Client: What is the target?

Consultant: A VapC family toxin from a type II toxin-antitoxin system of Cytophagales.

Client: The target sequence is: MAAGYLSDTNTLIDYLSEKYPTQALEWLDGIYETEAAISVINQIEALGFNFENPEEEQKCLQFVDASVIYPLDDEVVSRTIQLRKQVKIKLPDAIVAATALVHDLQLISRNTADFNKISGLVVINPYELPQS

My starting nanobody is: QVQLAESGGGLVQAGGSLRLSCAASGRTLSDGYMGWFRQAPGKERDFVAGIFGSDDTTYYADSVKGRFTITRDNYKNTLYLQMDSLKPEDTAVYYCKGSPGKLWFIRRNYVWGQGTLVTVSS

Modelled complex:
């Protein structure tokens, strides 16, 4: 099975608002047709975001409804604690990173600076995909 | 493959009514998304109304609530927009949009019609 992906909040907002270059949008189309996956932190942040129009808001609701949502369970909690002892990182980001590590997922995020501190975490920024 | 064709546009006086139709050919869209958008000259395309899911959940732009009603006929595979109490600011080309299936948020699954012109004279 190919490695799975976890999307952070900015990724899903930028995707639904079509802010990425076309190549990145096409790449994400393929990922999300297979499986959209987020942590519960991303669910909370996305559904709390004020989209510009009602159609975008409804797309967000459908995206979340169709997603695999990883909970903040004991295993993620333990890994989050470890990460916060090892690197200086904000709690929501630590939970997202821990979720990706526990479930062996590649994290899709434009915030590579914060996540690159974390050993073993593969981070992909859709704004920086190689030109095909 | 799904193709969409709008009809029912025309010239109408302010306060009048029109009913737009959007016929879908190919796959049925009864459990997917269908919606109406409009584009006035020199403006971006704006959301008007949408309907989705097997329970026909509907939602509307604030500017048309209470005046416009979106419905669909699953046997005819056709979307409707009943437009009542029309105003000059409703003048636009109206576009039908659809996506089959539950993953309608995937942008490459969207299909657009060619549009139908609605002109509301004062």
């Amino acid at each position: 099975m190919a490695a799975g992906y976890l999307s952070d909040t900015n990724t899903l907002i930028d995707y639904l608002s079509e802010k990425y270059p076309t190549q990145a949008l096409e790449w994400l189309d393929g990922i999300y047709e297979t499986e959209a996956a987020i942590s519960v932190i991303n669910q909370i942040e996305a559904l709390g975001f004020n989209f510009e129009n009602p159609e975008e808001e409804q797309k967000c609701l459908q995206f979340v409804d169709a997603s695999v949502i990883y909970p903040l369970d004991d295993e993620v909690v333990s890994r989050t604690i470890q990460l916060r002892k090892q690197v200086k990182i904000k709690l929501p980001d630590a939970i997202v990173a821990a979720t990706a590590l526990v479930h062996d997922l590649q994290l899709i995020s434009r915030n590579t600076a914060d996540f690159n501190k974390i050993s073993g975490l593969v981070v992909i920024n859709p704004y920086e995909l190689p030109q095909s | 493959q799904v193709q969409l064709a709008e009809s029912g546009g025309g010239l109408v006086q302010a306060g009048g009514s029109l009913r737009l139709s959007c016929a879908a050919s190919g796959r049925t869209l009864s459990d997917g998304y269908m919606g109406w958008f409009r584009q006035a000259p020199g403006k971006e395309r704006d959301f008007v109304a949408g309907i989705f899911g097997s329970d026909d959940t509907t939602y509307y732009a604030d500017s048309v609530k209470g005046r416009f009603t979106i419905t669909r006929d699953n046997y005819k595979n056709t979307l409707y927009l009943q437009m009542d109490s029309l105003k000059p600011e409703d003048t636009a080309v109206y576009y039908c949009k659809g996506s089959p299936g539950k993953l309608w948020f995937i942008r490459r699954n969207y299909v657009w019609g060619q549009g139908t012109l609605v002109t509301v004279s004062s």

Where is the site?

Consultant: Numbering each chain sequentially, without an antibody scheme, it is a mostly helical surface of the target: Tyr15 to Glu18, Glu26 to Glu33, and Asn53 to Ala66. All structures and binding effects here are computed, not measured.

Client: Up, down or flat: predicted binding after F105Y+I106S in the nanobody?

Consultant: Far down. In the binder's CDR3, Phe105 lies against target Leu16, Lys59, Gln62, Phe63 and Ala66, and Ile106 against Asp29, Tyr32 and Glu33. The variant has no reliable placement. Both substitutions add a hydroxyl, which may be costly to bury, but their effects can't be separated.

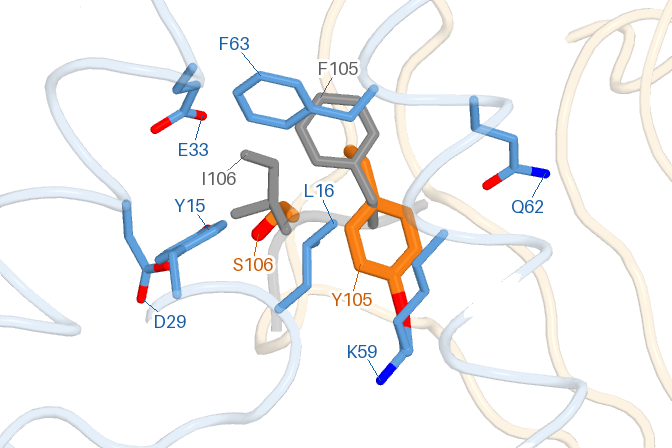
F105Y+I106S near target Leu16, Asp29 and Phe63, with old side chains gray, new ones orange and target residues blue. The close-ups each come from a single predicted structure, whose polar contacts are dashed; the text counts only contacts that most of the models share.

Client: Is I106V+R108G predicted to weaken or strengthen the grip?

Consultant: Weaken it, and the pose becomes uncertain. Valine shortens binder position 106, while glycine removes CDR3 Arg108's side chain and with it the salt bridge to target Glu33. Either loss could matter.

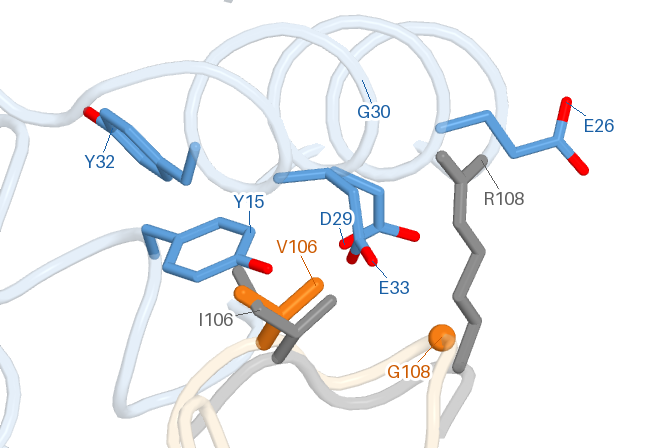
I106V+R108G beside target Asp29, Tyr32 and Glu33.

Client: What is the modelled consequence of W104K?

Consultant: Decline, and a large one. CDR3 Trp104 rests against target Gln58, Lys59 and Gln62; with lysine, no dependable pose emerges. It probably misses the broad ring, and may be repelled by Lys59.

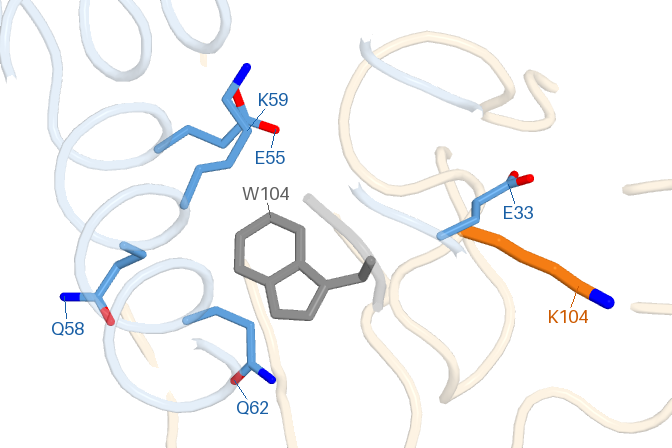
W104K laid onto the earlier pose, near target Gln58, Lys59 and Gln62.

Client: On the predictions, would you keep L103H+R108H or drop it?

Consultant: Drop it; binding suffers and the placement is unclear. CDR3 Leu103 only grazes target Tyr32, Glu33 and Ala66. Histidine, shorter than arginine and mostly neutral, is a poor replacement in binder Arg108's salt bridge, although either substitution could be responsible.

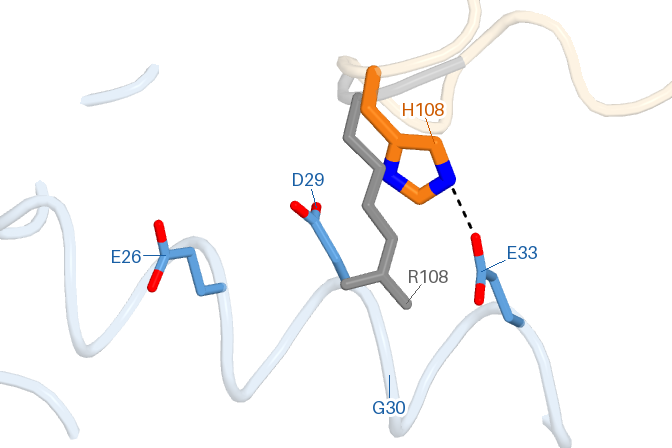
R108H near target Asp29 and Glu33.

Client: Is predicted binding up, down or flat after F105L?

Consultant: Sharply down, with no trustworthy pose. Leucine keeps binder position 105 hydrophobic, so that alone seems insufficient. The patch around target Phe63 probably needs phenylalanine's size and flat shape.

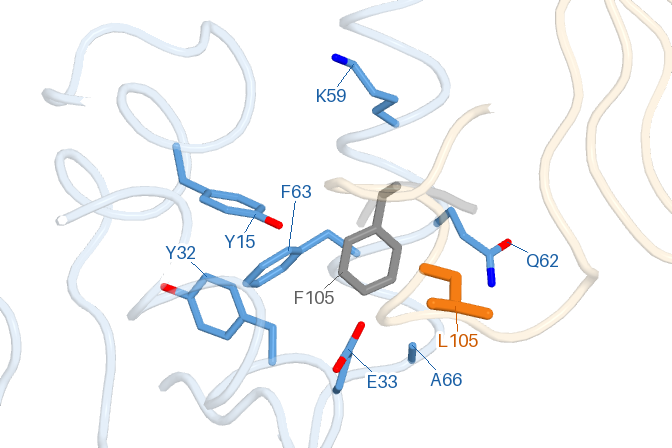
F105L laid onto the earlier pose, near target Lys59, Phe63 and Ala66.

Client: Does Y33S+I106V weaken or strengthen the modelled grip?

Consultant: It weakens it greatly, leaving the pose unresolved. The binder's Tyr33, in CDR1, just brushes target Glu55, and Ile106 again loses a carbon. Such small contact changes don't explain so large a fall, and neither substitution is isolated.

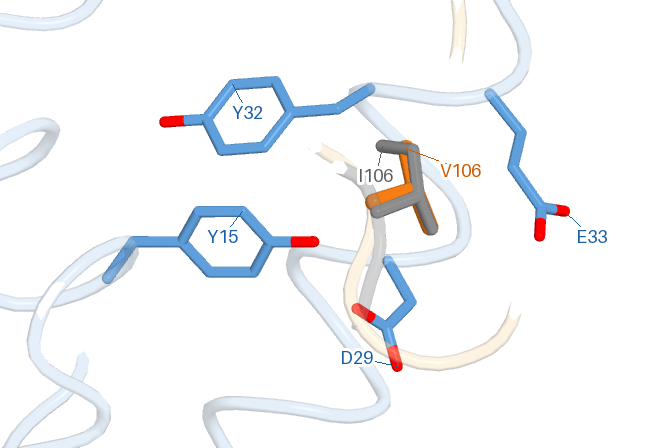
I106V beside target Asp29, Tyr32 and Glu33.

Client: A verdict on the predicted effect of F105D?

Consultant: Decline, a steep one, without a credible pose. Aspartate replaces the binder's ring with a small charged group, likely unsuited to target Leu16, Phe63 and Ala66, even with Lys59 nearby.

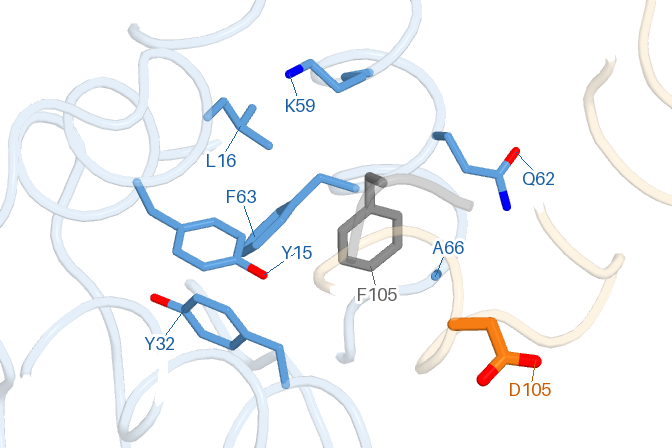
F105D laid onto the earlier pose, near target Leu16, Phe63 and Ala66.

Client: Keep or drop Y33D?

Consultant: Drop it; predicted binding suffers badly and the placement is uncertain. Binder Tyr33 therefore matters more than its light contact suggests. Aspartate may repel target Glu55, or the ring may support the neighbouring binder loops.

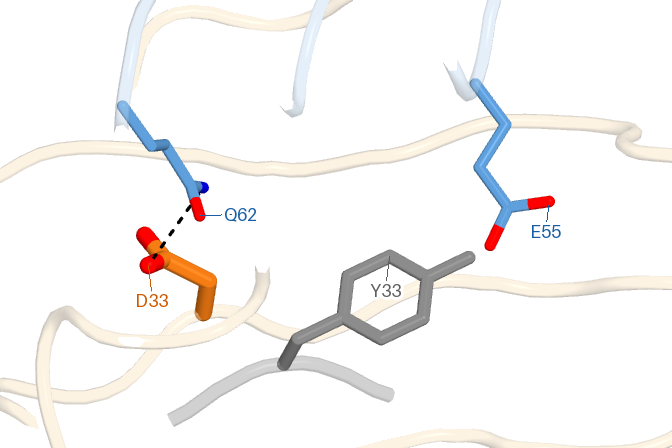
Y33D near target Glu55 and Gln62.

Client: Up, down or flat: computed binding after W104Y+Y110D?

Consultant: Up, making this the best design so far. Binder Tyr104 keeps a ring against target Lys59 and Gln62, gives up the Gln58 contact and gains a backbone hydrogen bond to Gln62. In CDR3, Tyr110 only skimmed target Glu55 and Lys59, whereas Asp110 forms a salt bridge with Lys59, despite sitting near the like-charged Glu18. Either substitution could supply the gain, and both carry forward.

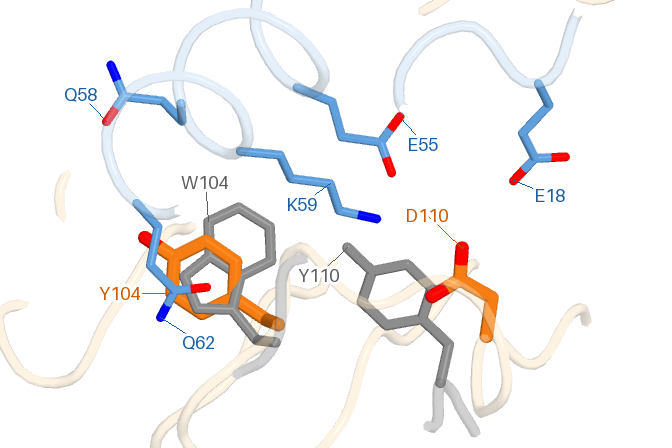
W104Y+Y110D near target Glu18, Lys59 and Gln62.

Client: On that new base, does F105Y+I106L weaken or strengthen the predicted grip?

Consultant: It weakens it severely. Binder Tyr105 still meets target Phe63 and Ala66, but loses the Tyr32 contact and the backbone hydrogen bond to Gln62 that Phe105 makes in this design. Leu106 loses target Asp29, and binder Tyr104 also loses its backbone bond to Gln62. Together, these conservative substitutions seem to unseat the loop.

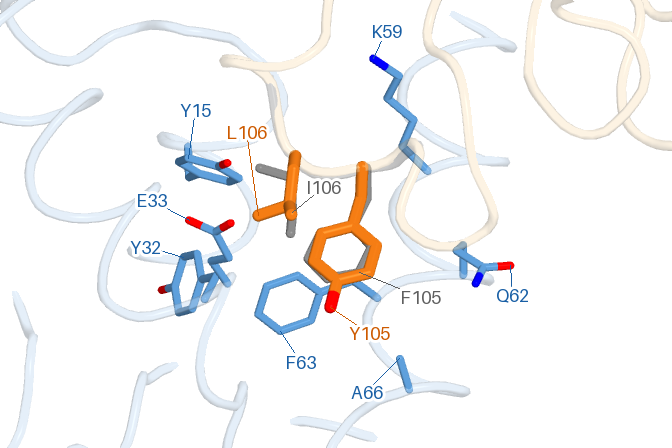
F105Y+I106L among target Tyr32, Glu33, Gln62 and Phe63.

Client: What is expected of Y33D+L103S?

Consultant: Decline, a heavy one, with no settled pose. Binder Tyr33 now lies against target Glu55, while Leu103 only grazes Gln62 and Ala66. Y33D was damaging alone in the starting design, so it may suffice to explain this.

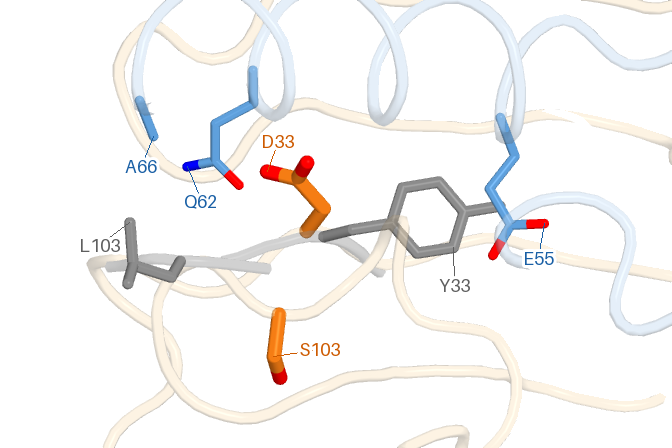
Y33D+L103S laid onto the earlier pose, near target Glu55, Gln62 and Ala66.

Client: Would you keep L103W or drop it?

Consultant: Drop it; modelled binding suffers. Tryptophan makes fuller contact with target Gln62 and Ala66 than leucine does, but binder Asp110 loses its salt bridge to Lys59. The added bulk may shift CDR3, costing more than it gains.

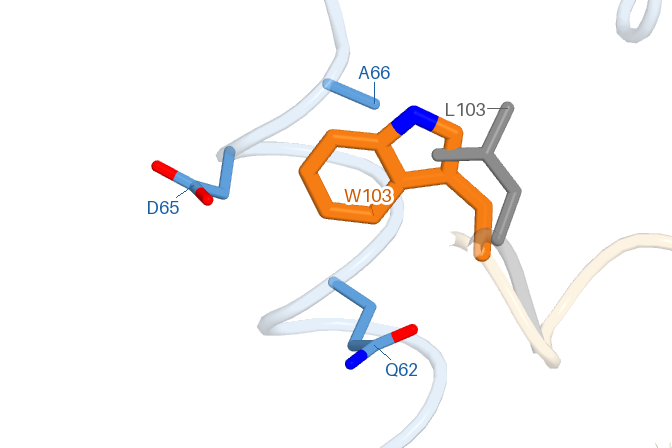
L103W beside target Gln62, Asp65 and Ala66.

Client: Up, down or flat: predicted binding after S99N?

Consultant: Flat, so Ser99 stays. This CDR3 serine hydrogen-bonds to target Lys59, while asparagine makes no consistent contact. Binder Phe52 also loses its contact with target Gln58, Tyr59 its hydrogen bond to Gln58, and Arg107 its backbone bond to Tyr15. The contacts don't explain why so little changes.

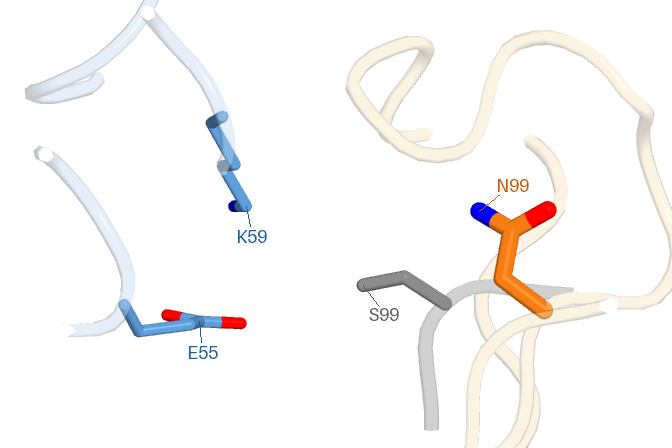
S99N near target Glu55 and Lys59.

Client: Does F105L weaken or strengthen the predicted grip of the best design so far?

Consultant: It weakens it greatly, again with no reliable pose. Binder Phe105 here spans target Tyr32, Lys59, Gln62, Phe63 and Ala66. Having Tyr104 and Asp110 apparently doesn't compensate for losing that ring.

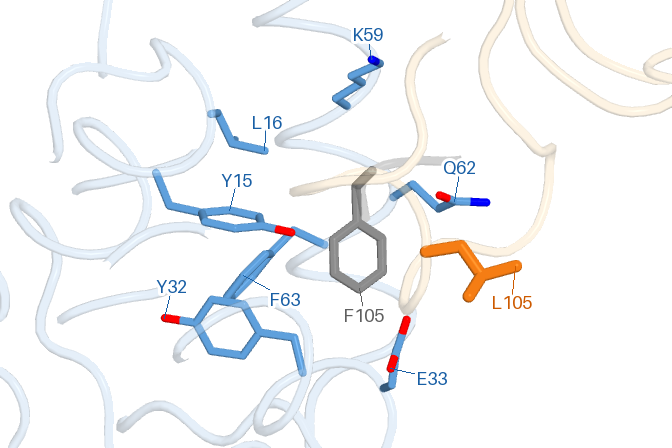
F105L laid onto the earlier pose, near target Tyr32, Gln62 and Phe63.

Client: A verdict on the computed consequence of F52I+R108L?

Consultant: Decline. CDR2 Phe52 touches target Gln58, but isoleucine holds no lasting contact. Binder Leu108 still meets target Asp29 but cannot form the salt bridge to Glu33. Binder Arg107's backbone bond to Tyr15 and Asp110's bridge to Lys59 also go. Every variant replacing Arg108 fares worse, suggesting its charge helps, though each carries a second substitution.

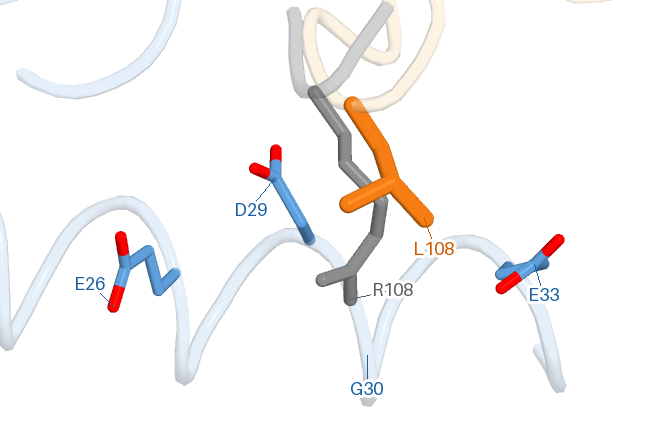
R108L near target Asp29 and Glu33.

Client: Keep or drop Y59Q?

Consultant: Keep it; predicted binding improves greatly, making this the best design so far. The binder's Tyr59, in CDR2, lies against target Pro54 and Gln58 and hydrogen-bonds to Gln58. Glutamine keeps the Pro54 contact and hydrogen-bonds to that residue's backbone instead. Binder Tyr33 and Tyr104 now reach Gln58, Tyr104 with a hydrogen bond, so the slimmer side chain may let the surfaces settle together. The gain comes despite binder Arg107 losing its contact with target Leu25 and its salt bridge to Asp29.

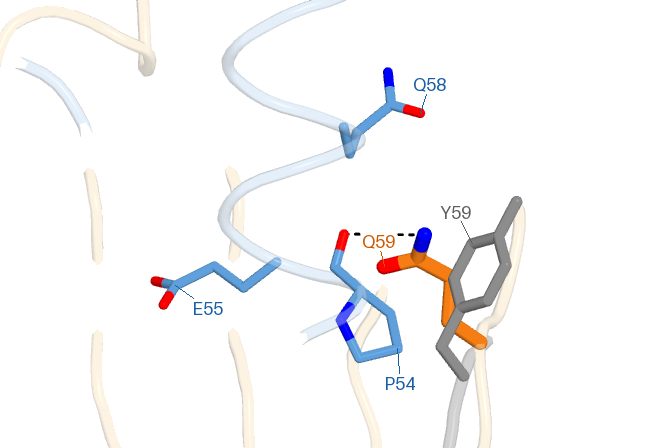
Y59Q beside target Pro54, Glu55 and Gln58.

Client: From there, is predicted binding up, down or flat after Y33N?

Consultant: Far down. Binder Tyr33 rests against target Glu55 and Gln58; asparagine trades both for a hydrogen bond to Gln62. Binder Arg107 regains Leu25 and the Asp29 bridge, but hydrogen bonds go from binder Ser99 to Lys59, Lys102 to Gln62 and Tyr104 to Gln58. Since neutral asparagine fares badly too, losing the ring probably matters beyond any repulsion from aspartate.

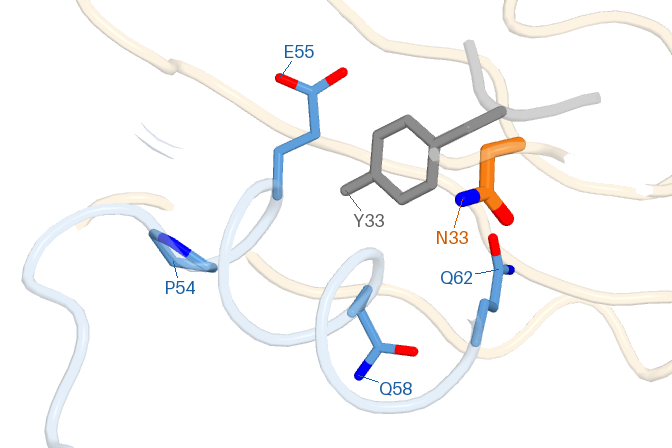
Y33N near target Glu55, Gln58 and Gln62.

Client: Does F105P weaken or strengthen the modelled grip?

Consultant: It weakens it drastically, leaving the placement in doubt. Proline removes the binder's aromatic contact with target Phe63 and Ala66. It also constrains the backbone, which at Phe105 hydrogen-bonds to target Gln62.

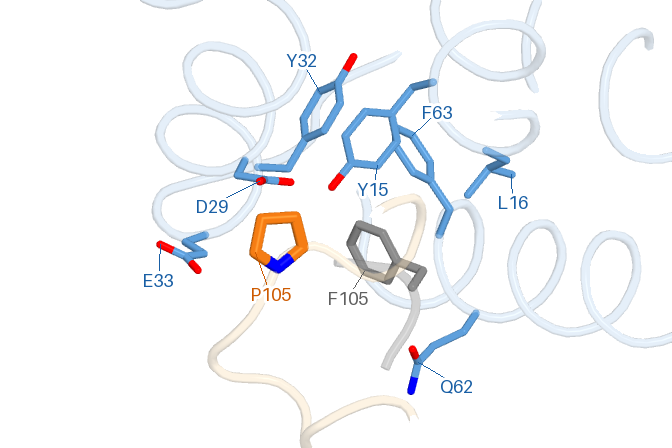
F105P laid onto the earlier pose, near target Tyr32, Gln62 and Phe63.

Client: Which design is best overall?

Consultant: The one carrying Y59Q+W104Y+Y110D, predicted to bind far better than the start, with a confidently modelled interface. Its sequence is: QVQLAESGGGLVQAGGSLRLSCAASGRTLSDGYMGWFRQAPGKERDFVAGIFGSDDTTQYADSVKGRFTITRDNYKNTLYLQMDSLKPEDTAVYYCKGSPGKLYFIRRNDVWGQGTLVTVSS

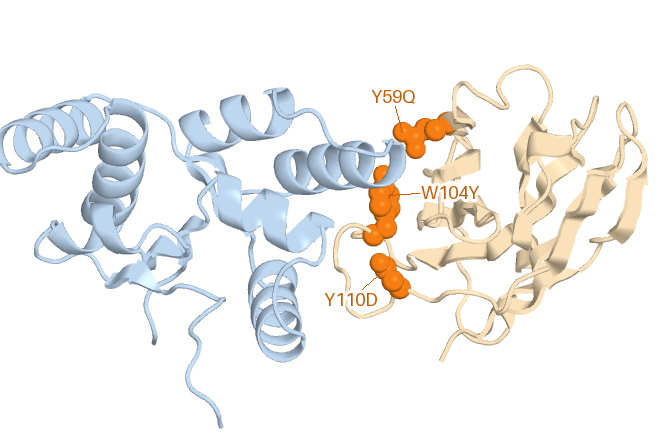
The final complex, with the target pale blue, the binder pale orange and side chains that differ from the start as orange spheres.

Client: What does this target want from a binder?

Consultant: The predictions favor aromatic rings at key binder positions: Phe105 against target Phe63 and Ala66, Tyr33 against Glu55 and Gln58, and Tyr104 along Gln58, Lys59 and Gln62. At binder position 59, they favor glutamine, which can hydrogen-bond to the target's Pro54 backbone.

Around these, the modelled interface pairs opposite charges: binder Lys97 with target Glu55, Arg107 with Glu18, Arg108 with Glu33, and Asp110 with Lys59. Framework Phe37 and Phe47 rest against target Glu55, and Ile106 against Tyr32. Ile106 and Arg108 look worth retaining, though neither is changed alone.

The predictions argue against replacing binder Phe105, even with leucine, and against small polar residues at 33, lysine at 104 or tryptophan at 103.